# Reading a minibinder's interface with a Meiothermus NUDIX hydrolase

The surface this minibinder covers, on a NUDIX hydrolase from Meiothermus, centres on an exposed strand and the loops at either end. It offers backbone hydrogen bonds, nonpolar patches and charged side chains.

Target sequence: MGYFEALRACWGPGPLLMVGAGVLLLDQENRVLLQQRTDSQDWATPGGACELGESLEQTARRELWEETGLEVGELRLFTLLSGPEYYYRYPNGHEVYYVSALFLGRYQGEPLRPQRSETQALAFFSLDTLPPLQGPVNRQALALLYQAWRRGAL

Starting binder, 89 residues: GEKIIKELKEKNGHPGEAKLVYPIKEKLSKEEAEKLYKEVKEIMSKLVGVTSVELEEGKDEDGKPEYDFIIEQNTNLTEEEKEEFKKRN

Computed backbone of the complex, before any changes:
């Protein structure tokens, strides 16, 4: 049982701070890797909750590997998102406020290995035609990534 | 089989998508996977922009085979081609 799951079990469904990290993984044409989780219509960056003893970069790397099988080289902190606008209520009624670090990385063409039970699909998307995104963290992170792409900063 | 084909058509319909990795949840024998692959490849190869349909074999934690479909799509379609593709999905 992971740290956040244990905390949720003790705390109940009410609001918790969820400290997490994810990867904005870009291919050579600046298309971003997204995951559609099982039973979800919306897409998200690979990522998840921080475990005790991890840095946020370690969280991002671990979650990427668990969800896609990828190990990447350099990761660069792209943005840190926090505040009341990152509230989310899951369908089961559980509430969180996200504190999320998003790291930028490059995909080199390695084989993808989706996490079988939790992943409905993985796909790369052009930044100007993104699919529906899950939650306020993904929406803001991808909006910032799009803006950086338009400025030529990627 | 038919559920998987329907799901693949629905996911591969987004105009911005360049590569789709679809894990097959069902435990299939190699023979079953190859049979499904032939059907999926024929159907998905007819979709606008699809350039490749592959079956990848991996191993589960018990060393038994598991399979993914890998579907690649040309995202450099004209605006007319993108709109036609959206209408079909």
């Amino acid at each position: 049982m992971g740290y956040f799951e244990a905390l949720r079990a003790c705390w109940g469904p009410g609001p918790l701070l969820m400290v997490g990290a994810g990867v904005l993984l870009l291919d050579q044409e600046n298309r971003v890797l997204l995951q559609q989780r099982t039973d979800s219509q919306d897409w998200a960056t690979p990522g998840g909750a921080c475990e005790l003893g991890e840095s946020l970069e370690q969280t991002a790397r671990r979650e990427l590997w668990e969800e896609t099988g990828l190990e990447v080289g350099e990761l660069r902190l792209f943005t840190l998102l926090s505040g009341p606008e990152y509230y989310y209520r899951y369908p089961n009624g559980h509430e969180v406020y996200y504190v999320s670090a998003l790291f930028l990385g490059r995909y080199q063409g390695e084989p993808l290995r989706p996490q079988r039970s939790e992943t409905q699909a993985l796909a790369f998307f052009s930044l100007d035609t993104l699919p529906p995104l899950q939650g306020p963290v993904n929406r803001q992170a991808l909006a910032l990534l799009y803006q950086a792409w338009r400025r030529g900063a990627l | 089989g038919e559920k998987i084909i329907k799901e693949l058509k629905e996911k591969n319909g987004h105009p911005g998508e360049a590569k789709l990795v679809y894990p097959i949840k069902e435990k299939l024998s190699k023979e079953e996977a190859e049979k499904l692959y032939k059907e999926v490849k024929e159907i998905m190869s007819k979709l606008v922009g699809v350039t490749s349909v592959e079956l990848e074999e991996g191993k589960d934690e018990d060393g038994k085979p598991e399979y993914d479909f890998i579907i690649e799509q040309n995202t450099n379609l004209t605006e007319e081609e993108k709109e036609e593709f959206k209408k079909r999905n």

Every structure and outcome here is a computational prediction, with no assay behind it. Each mutant alters the binder and is compared with the working design, the best so far.

## 1. What does Pro23 to Glu do?

Result: Predicted binding is much weaker. Pro23, in the binder's first strand, rests against target Pro114, Arg116 and Gln120, while the mutant has no reliable docked structure. A flexible, charged side chain probably substitutes poorly for the compact ring.

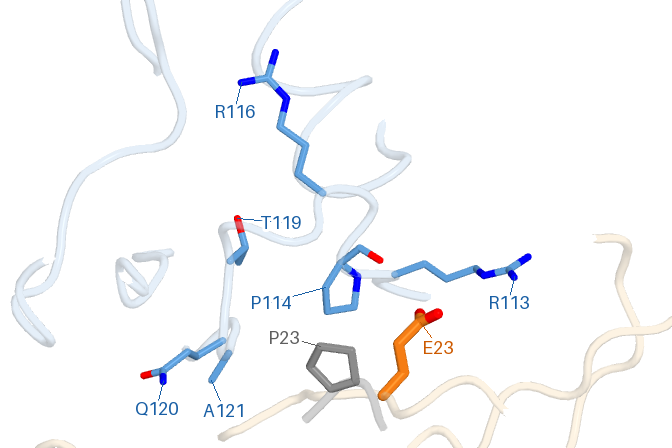
Pro23 to Glu near target Pro114, Arg116 and Gln120, with the old side chain gray, the new orange and target residues blue. Here and below, any dashes link polar atoms that lie close in one sampled model; some don't hold up in repeat predictions, and the text doesn't count them.

## 2. How does Asp68 to Gly fare?

Result: The change is predicted to be severely damaging. From the third strand, Asp68 touches target Pro114 and forms a salt bridge with target Arg116. No convincing complex emerges with glycine, which cannot pair charges and may also loosen the strand.

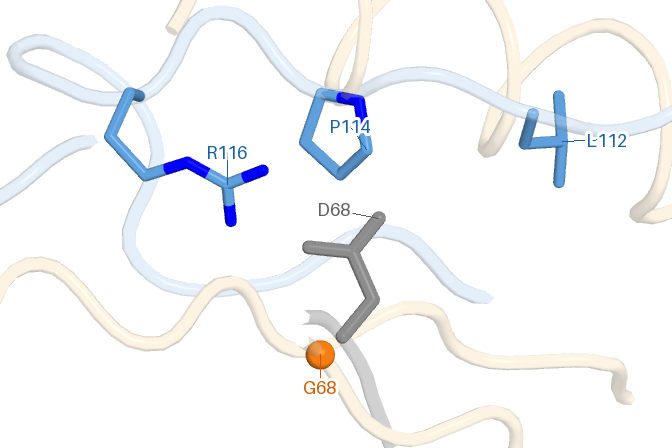
Asp68 to Gly, overlaid on the earlier pose, beside target Pro114 and Arg116.

## 3. What about His14 to Ser, Gly16 to Ser and Thr75 to Gln?

Result: This mutant underperforms in silico. In the binder's loop, His14 lies against target Phe125, Thr129, Leu130 and Pro131; serine only grazes Thr129. Ser16 trades a backbone hydrogen bond with target Ser126 for one to Thr129, and position 75 stays peripheral. Losing the histidine ring is a plausible, unisolated cause.

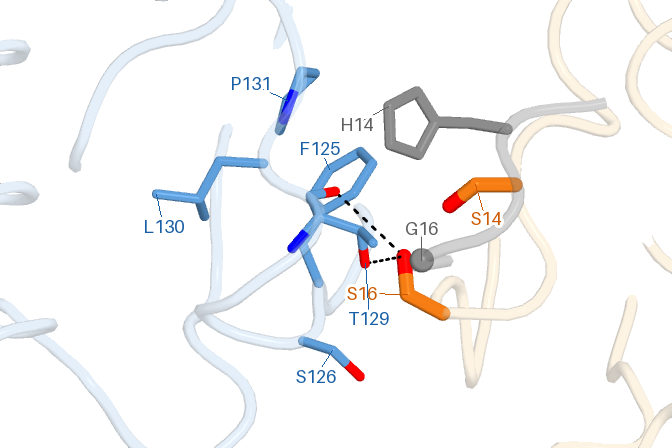
His14 to Ser and Gly16 to Ser near target Phe125, Ser126, Thr129 and Pro131.

## 4. Where does Ala18 to Gln lead?

Result: The change is predicted to be advantageous, and this becomes the working design. Ala18, in the same loop, touches target Arg31 and pairs its backbone with target Phe124; glutamine instead leans on target Phe125. Binder Glu17 now reaches Arg31 and binder Val21 meets target Leu122, while several other contacts lapse. The benefit may come from the loop resettling.

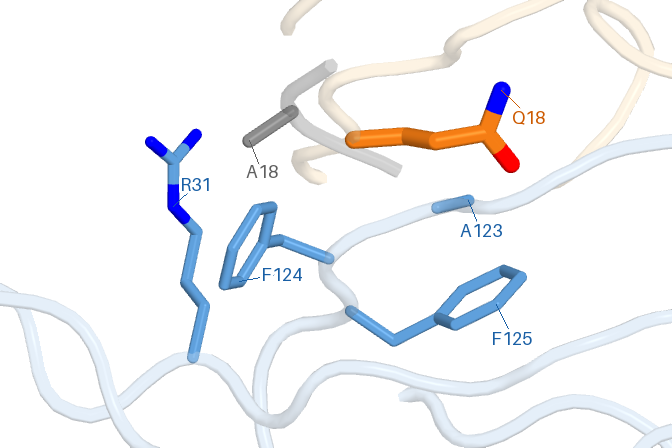
Ala18 to Gln among target Arg31, Phe124 and Phe125.

## 5. What follows from Lys11 to Glu, Glu17 to Tyr and Glu56 to Tyr?

Result: The trio falls far behind in silico. Lys11, in the first helix, hydrogen-bonds to target Gln36 and Gln120; glutamate keeps only the second bond. Tyr17 exchanges a salt bridge with target Arg31 for contact with target Phe125, and Tyr56 finds no steady partner. The blame cannot be assigned to one change.

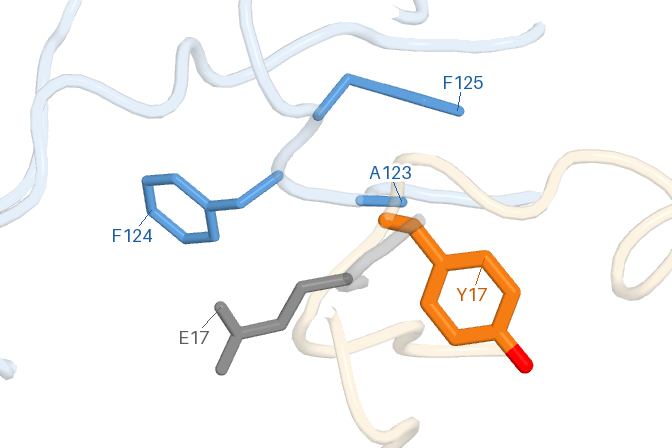
Glu17 to Tyr near target Ala123 and Phe125, with the old binder overlaid on the new pose.

## 6. How do Pro23 to Arg, Lys25 to Arg and Lys82 to Arg compare?

Result: Modelled binding is far weaker, with no dependable pose. Beforehand, Lys25 hydrogen-bonds to the backbone of target Arg116 and Thr119, and Lys82 pairs with target Asp128. Both changes preserve charge, so suspicion falls on replacing Pro23, which also puts a positive charge near target Arg116.

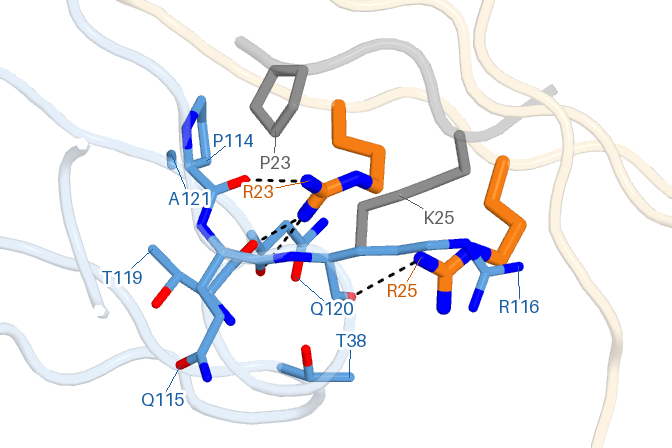
Pro23 to Arg and Lys25 to Arg near target Pro114, Arg116 and Thr119.

## 7. What comes of Lys19 to Pro, Glu56 to Arg and Lys86 to Arg?

Result: The combination is predicted to be very damaging. Lys19 lies against target Phe124 and shares a backbone hydrogen bond with it. Proline, lacking an amide hydrogen, makes only glancing contact, which may explain the drop. Arg56 gains a hydrogen bond to target Leu112, and Arg86 swaps target Tyr146 for a salt bridge with Asp128.

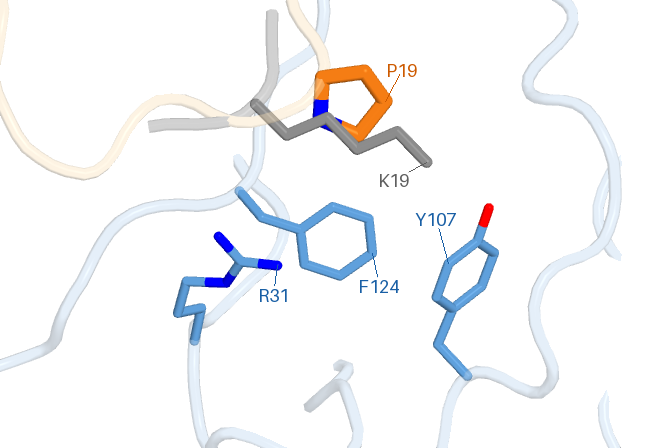
Lys19 to Pro near target Arg31, Tyr107 and Phe124.

## 8. And Glu17 to Ile, Lys19 to Arg and Gln73 to Asn?

Result: This mutant outperforms in silico, and all three changes enter the working design. Glu17 pairs with target Arg31 but sits near negatively charged target Glu29; isoleucine instead covers nonpolar target Ala123 and Phe125. Arg19 still leans on target Phe124, though without the backbone bond, and position 73 makes no steady contact either way.

Binder Gly16 and Gln18 regain backbone bonds to target Ser126 and Phe124. A better nonpolar fit may contribute, but no change is isolated.

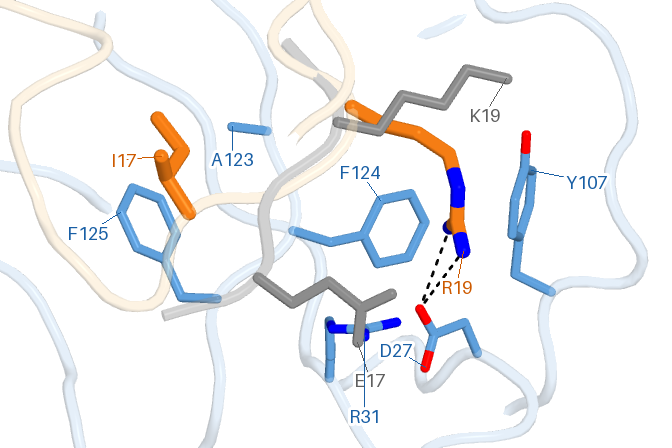
Glu17 to Ile and Lys19 to Arg near target Ala123, Phe124 and Phe125, with the old binder overlaid on the new pose.

## 9. What happens with Ile17 to Leu, Val21 to Ala and Tyr22 to Phe?

Result: Predicted binding is much weaker. Yet all three positions keep their partners, including the backbone bond from position 21 to target Leu122, so the contacts explain little. Alanine may fill the space by target Leu112 and Pro114 less well than valine.

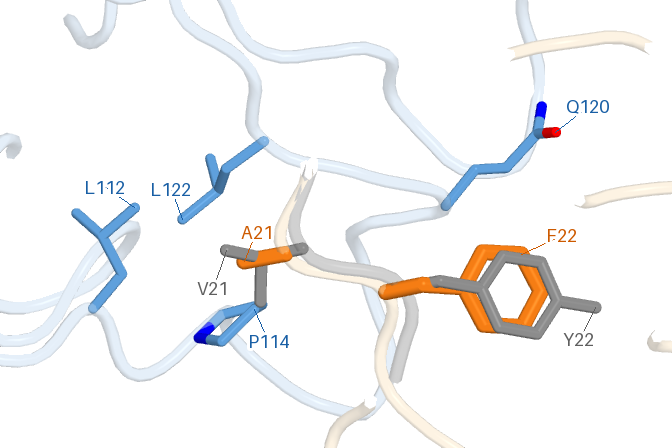
Val21 to Ala and Tyr22 to Phe near target Leu112, Pro114, Gln120 and Leu122.

## 10. How do Gly16 to Arg, Leu20 to Asn and Lys25 to Asn fare?

Result: The mutant underperforms badly in silico and cannot be placed with confidence. Originally, Gly16 bonds to target Ser126, Leu20 covers target Ala123, and Lys25 reaches the backbone of target Arg116 and Thr119. Crowding the loop, adding polarity or shortening that reach could each be responsible.

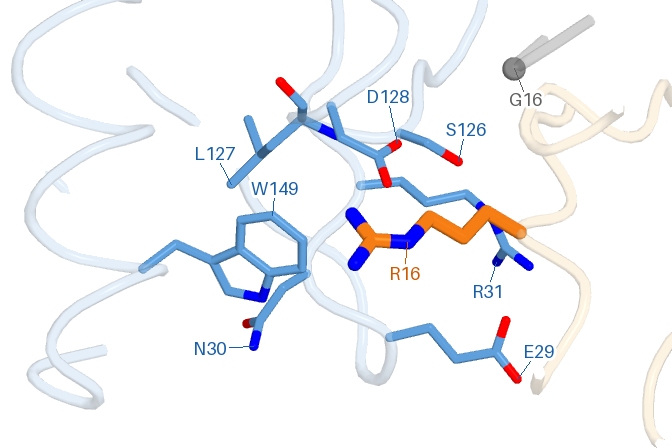
Gly16 to Arg, overlaid on the earlier pose, near target Arg31 and Ser126.

## 11. What about Ile17 to Gln, Arg19 to Glu and Pro23 to Gly?

Result: Computed binding is far weaker. Gln17 keeps isoleucine's partners, and Glu19 trades packing against target Phe124 for a backbone bond. Gly23 only brushes target Pro114, Arg116 and Gln120, again suggesting that the proline ring matters, though the other changes may contribute.

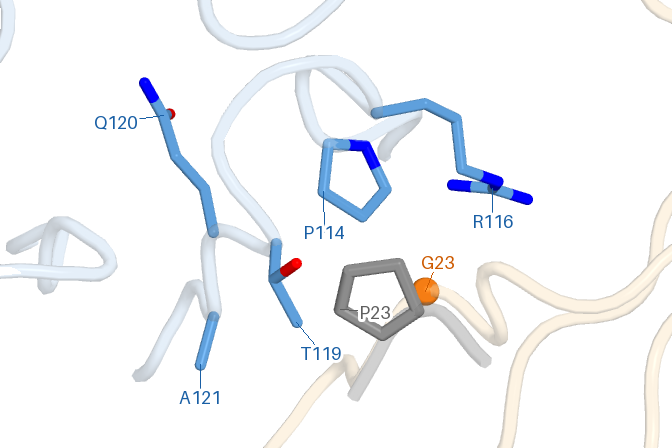
Pro23 to Gly near target Pro114, Arg116 and Gln120.

## 12. Where do Tyr22 to Arg, Lys25 to Gln and Asp68 to Glu lead?

Result: These changes are predicted to be highly damaging, leaving no trustworthy pose. Tyr22 hardly meets the target, whereas Lys25 and Asp68 both engage target Arg116. Glutamine removes one charge and glutamate extends the other, possibly upsetting a precise arrangement.

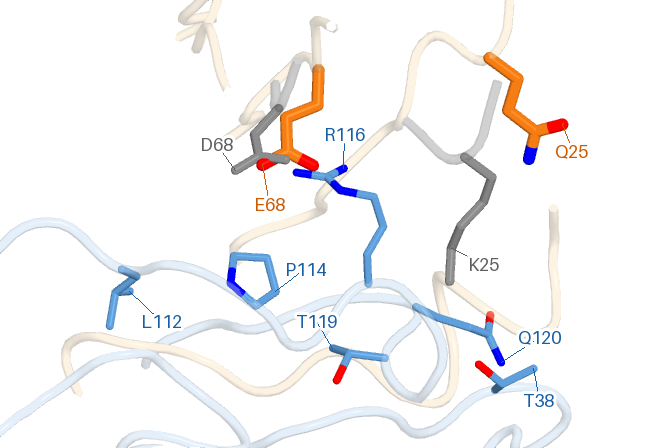
Lys25 to Gln and Asp68 to Glu, overlaid on the earlier pose, near target Arg116 and Thr119.

## 13. What does Leu20 to Arg do?

Result: Predicted binding becomes much weaker. Leucine, in the first strand, covers target Ala123. Arginine shifts to target Ala121, and binder Lys11 loses its contact there. This nonpolar patch probably accommodates a long, charged side chain poorly.

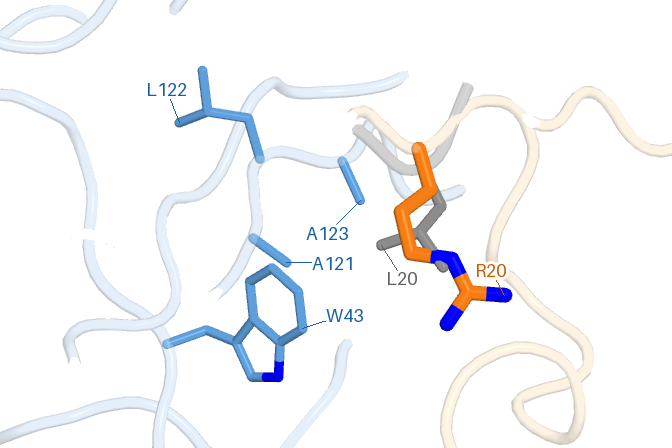
Leu20 to Arg near target Trp43, Ala121 and Ala123.

## 14. How does Glu56 to Arg fare alone?

Result: The change is predicted to be tolerated, with no clear gain, and is not kept. Glu56, in the second strand, has no steady target partner. Arginine bonds to the backbone of target Leu112 but approaches positively charged Arg113, effects that may cancel. This points toward the other changes in mutant 7, although the background differs.

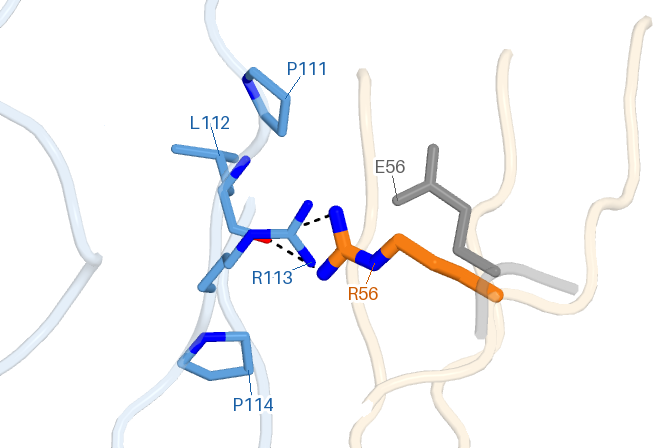
Glu56 to Arg near target Leu112 and Arg113.

## 15. What follows from Gln18 to Gly?

Result: Predicted binding is about the same, so glutamine stays. Glycine gives up contact with target Arg31 but keeps the backbone bond to target Phe124, and binder Arg19 adds another. Here the backbone seems to matter more than the side chain.

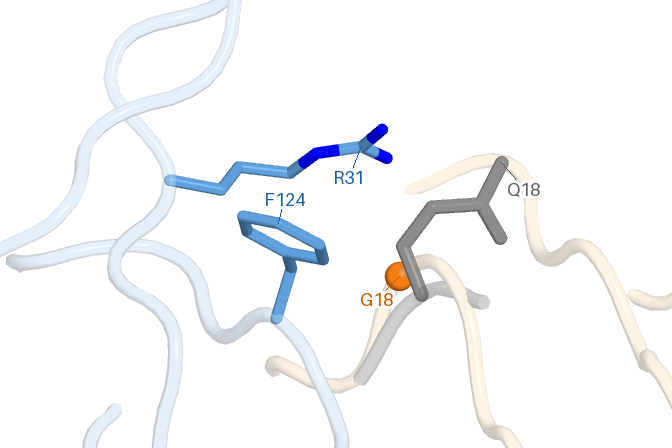
Gln18 to Gly beside target Arg31 and Phe124.

## 16. What happens with Arg19 to Tyr?

Result: The mutant underperforms by a wide margin in silico. Arg19 rests on target Phe124, but with tyrosine the binder docks differently, placing this residue against target Pro114 and Arg116 and pairing its backbone with Leu122. The ring may fit the original arrangement poorly.

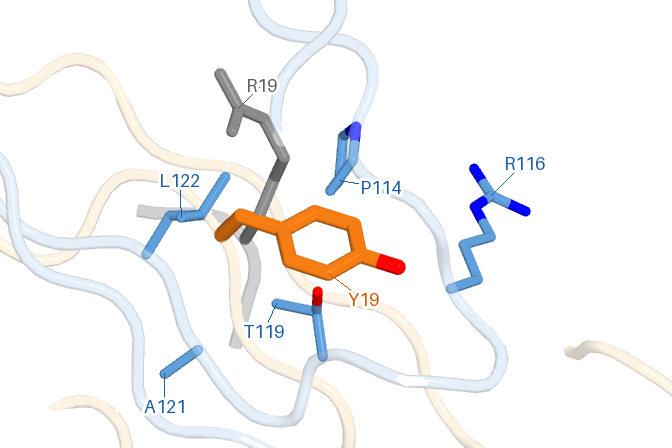
Arg19 to Tyr near target Pro114, Arg116 and Leu122, with the old binder overlaid on the new pose.

## What this target wants

The best design is mutant 8, carrying Glu17 to Ile, Ala18 to Gln, Lys19 to Arg and Gln73 to Asn. Its interface is confidently modelled, and its predicted binding is far stronger than the starting binder's.

Final sequence: GEKIIKELKEKNGHPGIQRLVYPIKEKLSKEEAEKLYKEVKEIMSKLVGVTSVELEEGKDEDGKPEYDFIIENNTNLTEEEKEEFKKRN

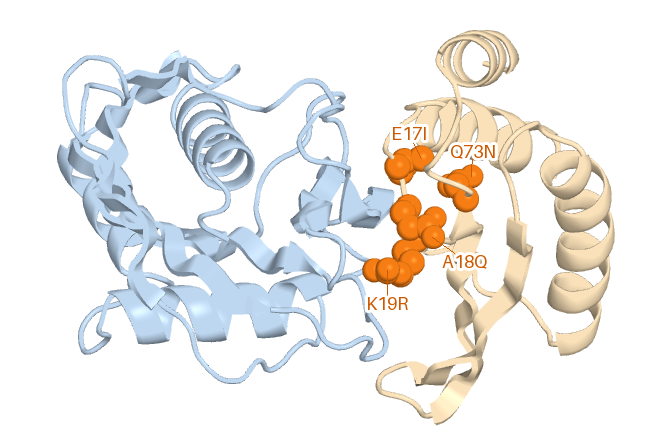
The final complex, with the target pale blue, the binder pale orange and side chains that differ from the start as orange spheres.

The predictions favor a binder that runs along the target's exposed strand, with binder Gly16, Gln18 and Val21 pairing backbones with target Ser126, Phe124 and Leu122. Nonpolar Ile17 and Leu20 cover target Ala123, and Ile17 and the His14 ring meet target Phe125. Position 19 does best with lysine or arginine, while position 18 accepts glycine and position 56 accepts either charge.

Around target Pro114 and Arg116, the predictions favor compact Pro23 and a short acid at binder position 68. Val21, Lys25 and Lys11 also look worth keeping, though they are only tested in combinations. The changes to avoid are replacing Pro23, stripping Asp68 of its side chain, putting arginine at position 20, and introducing tyrosine, or probably proline, at position 19.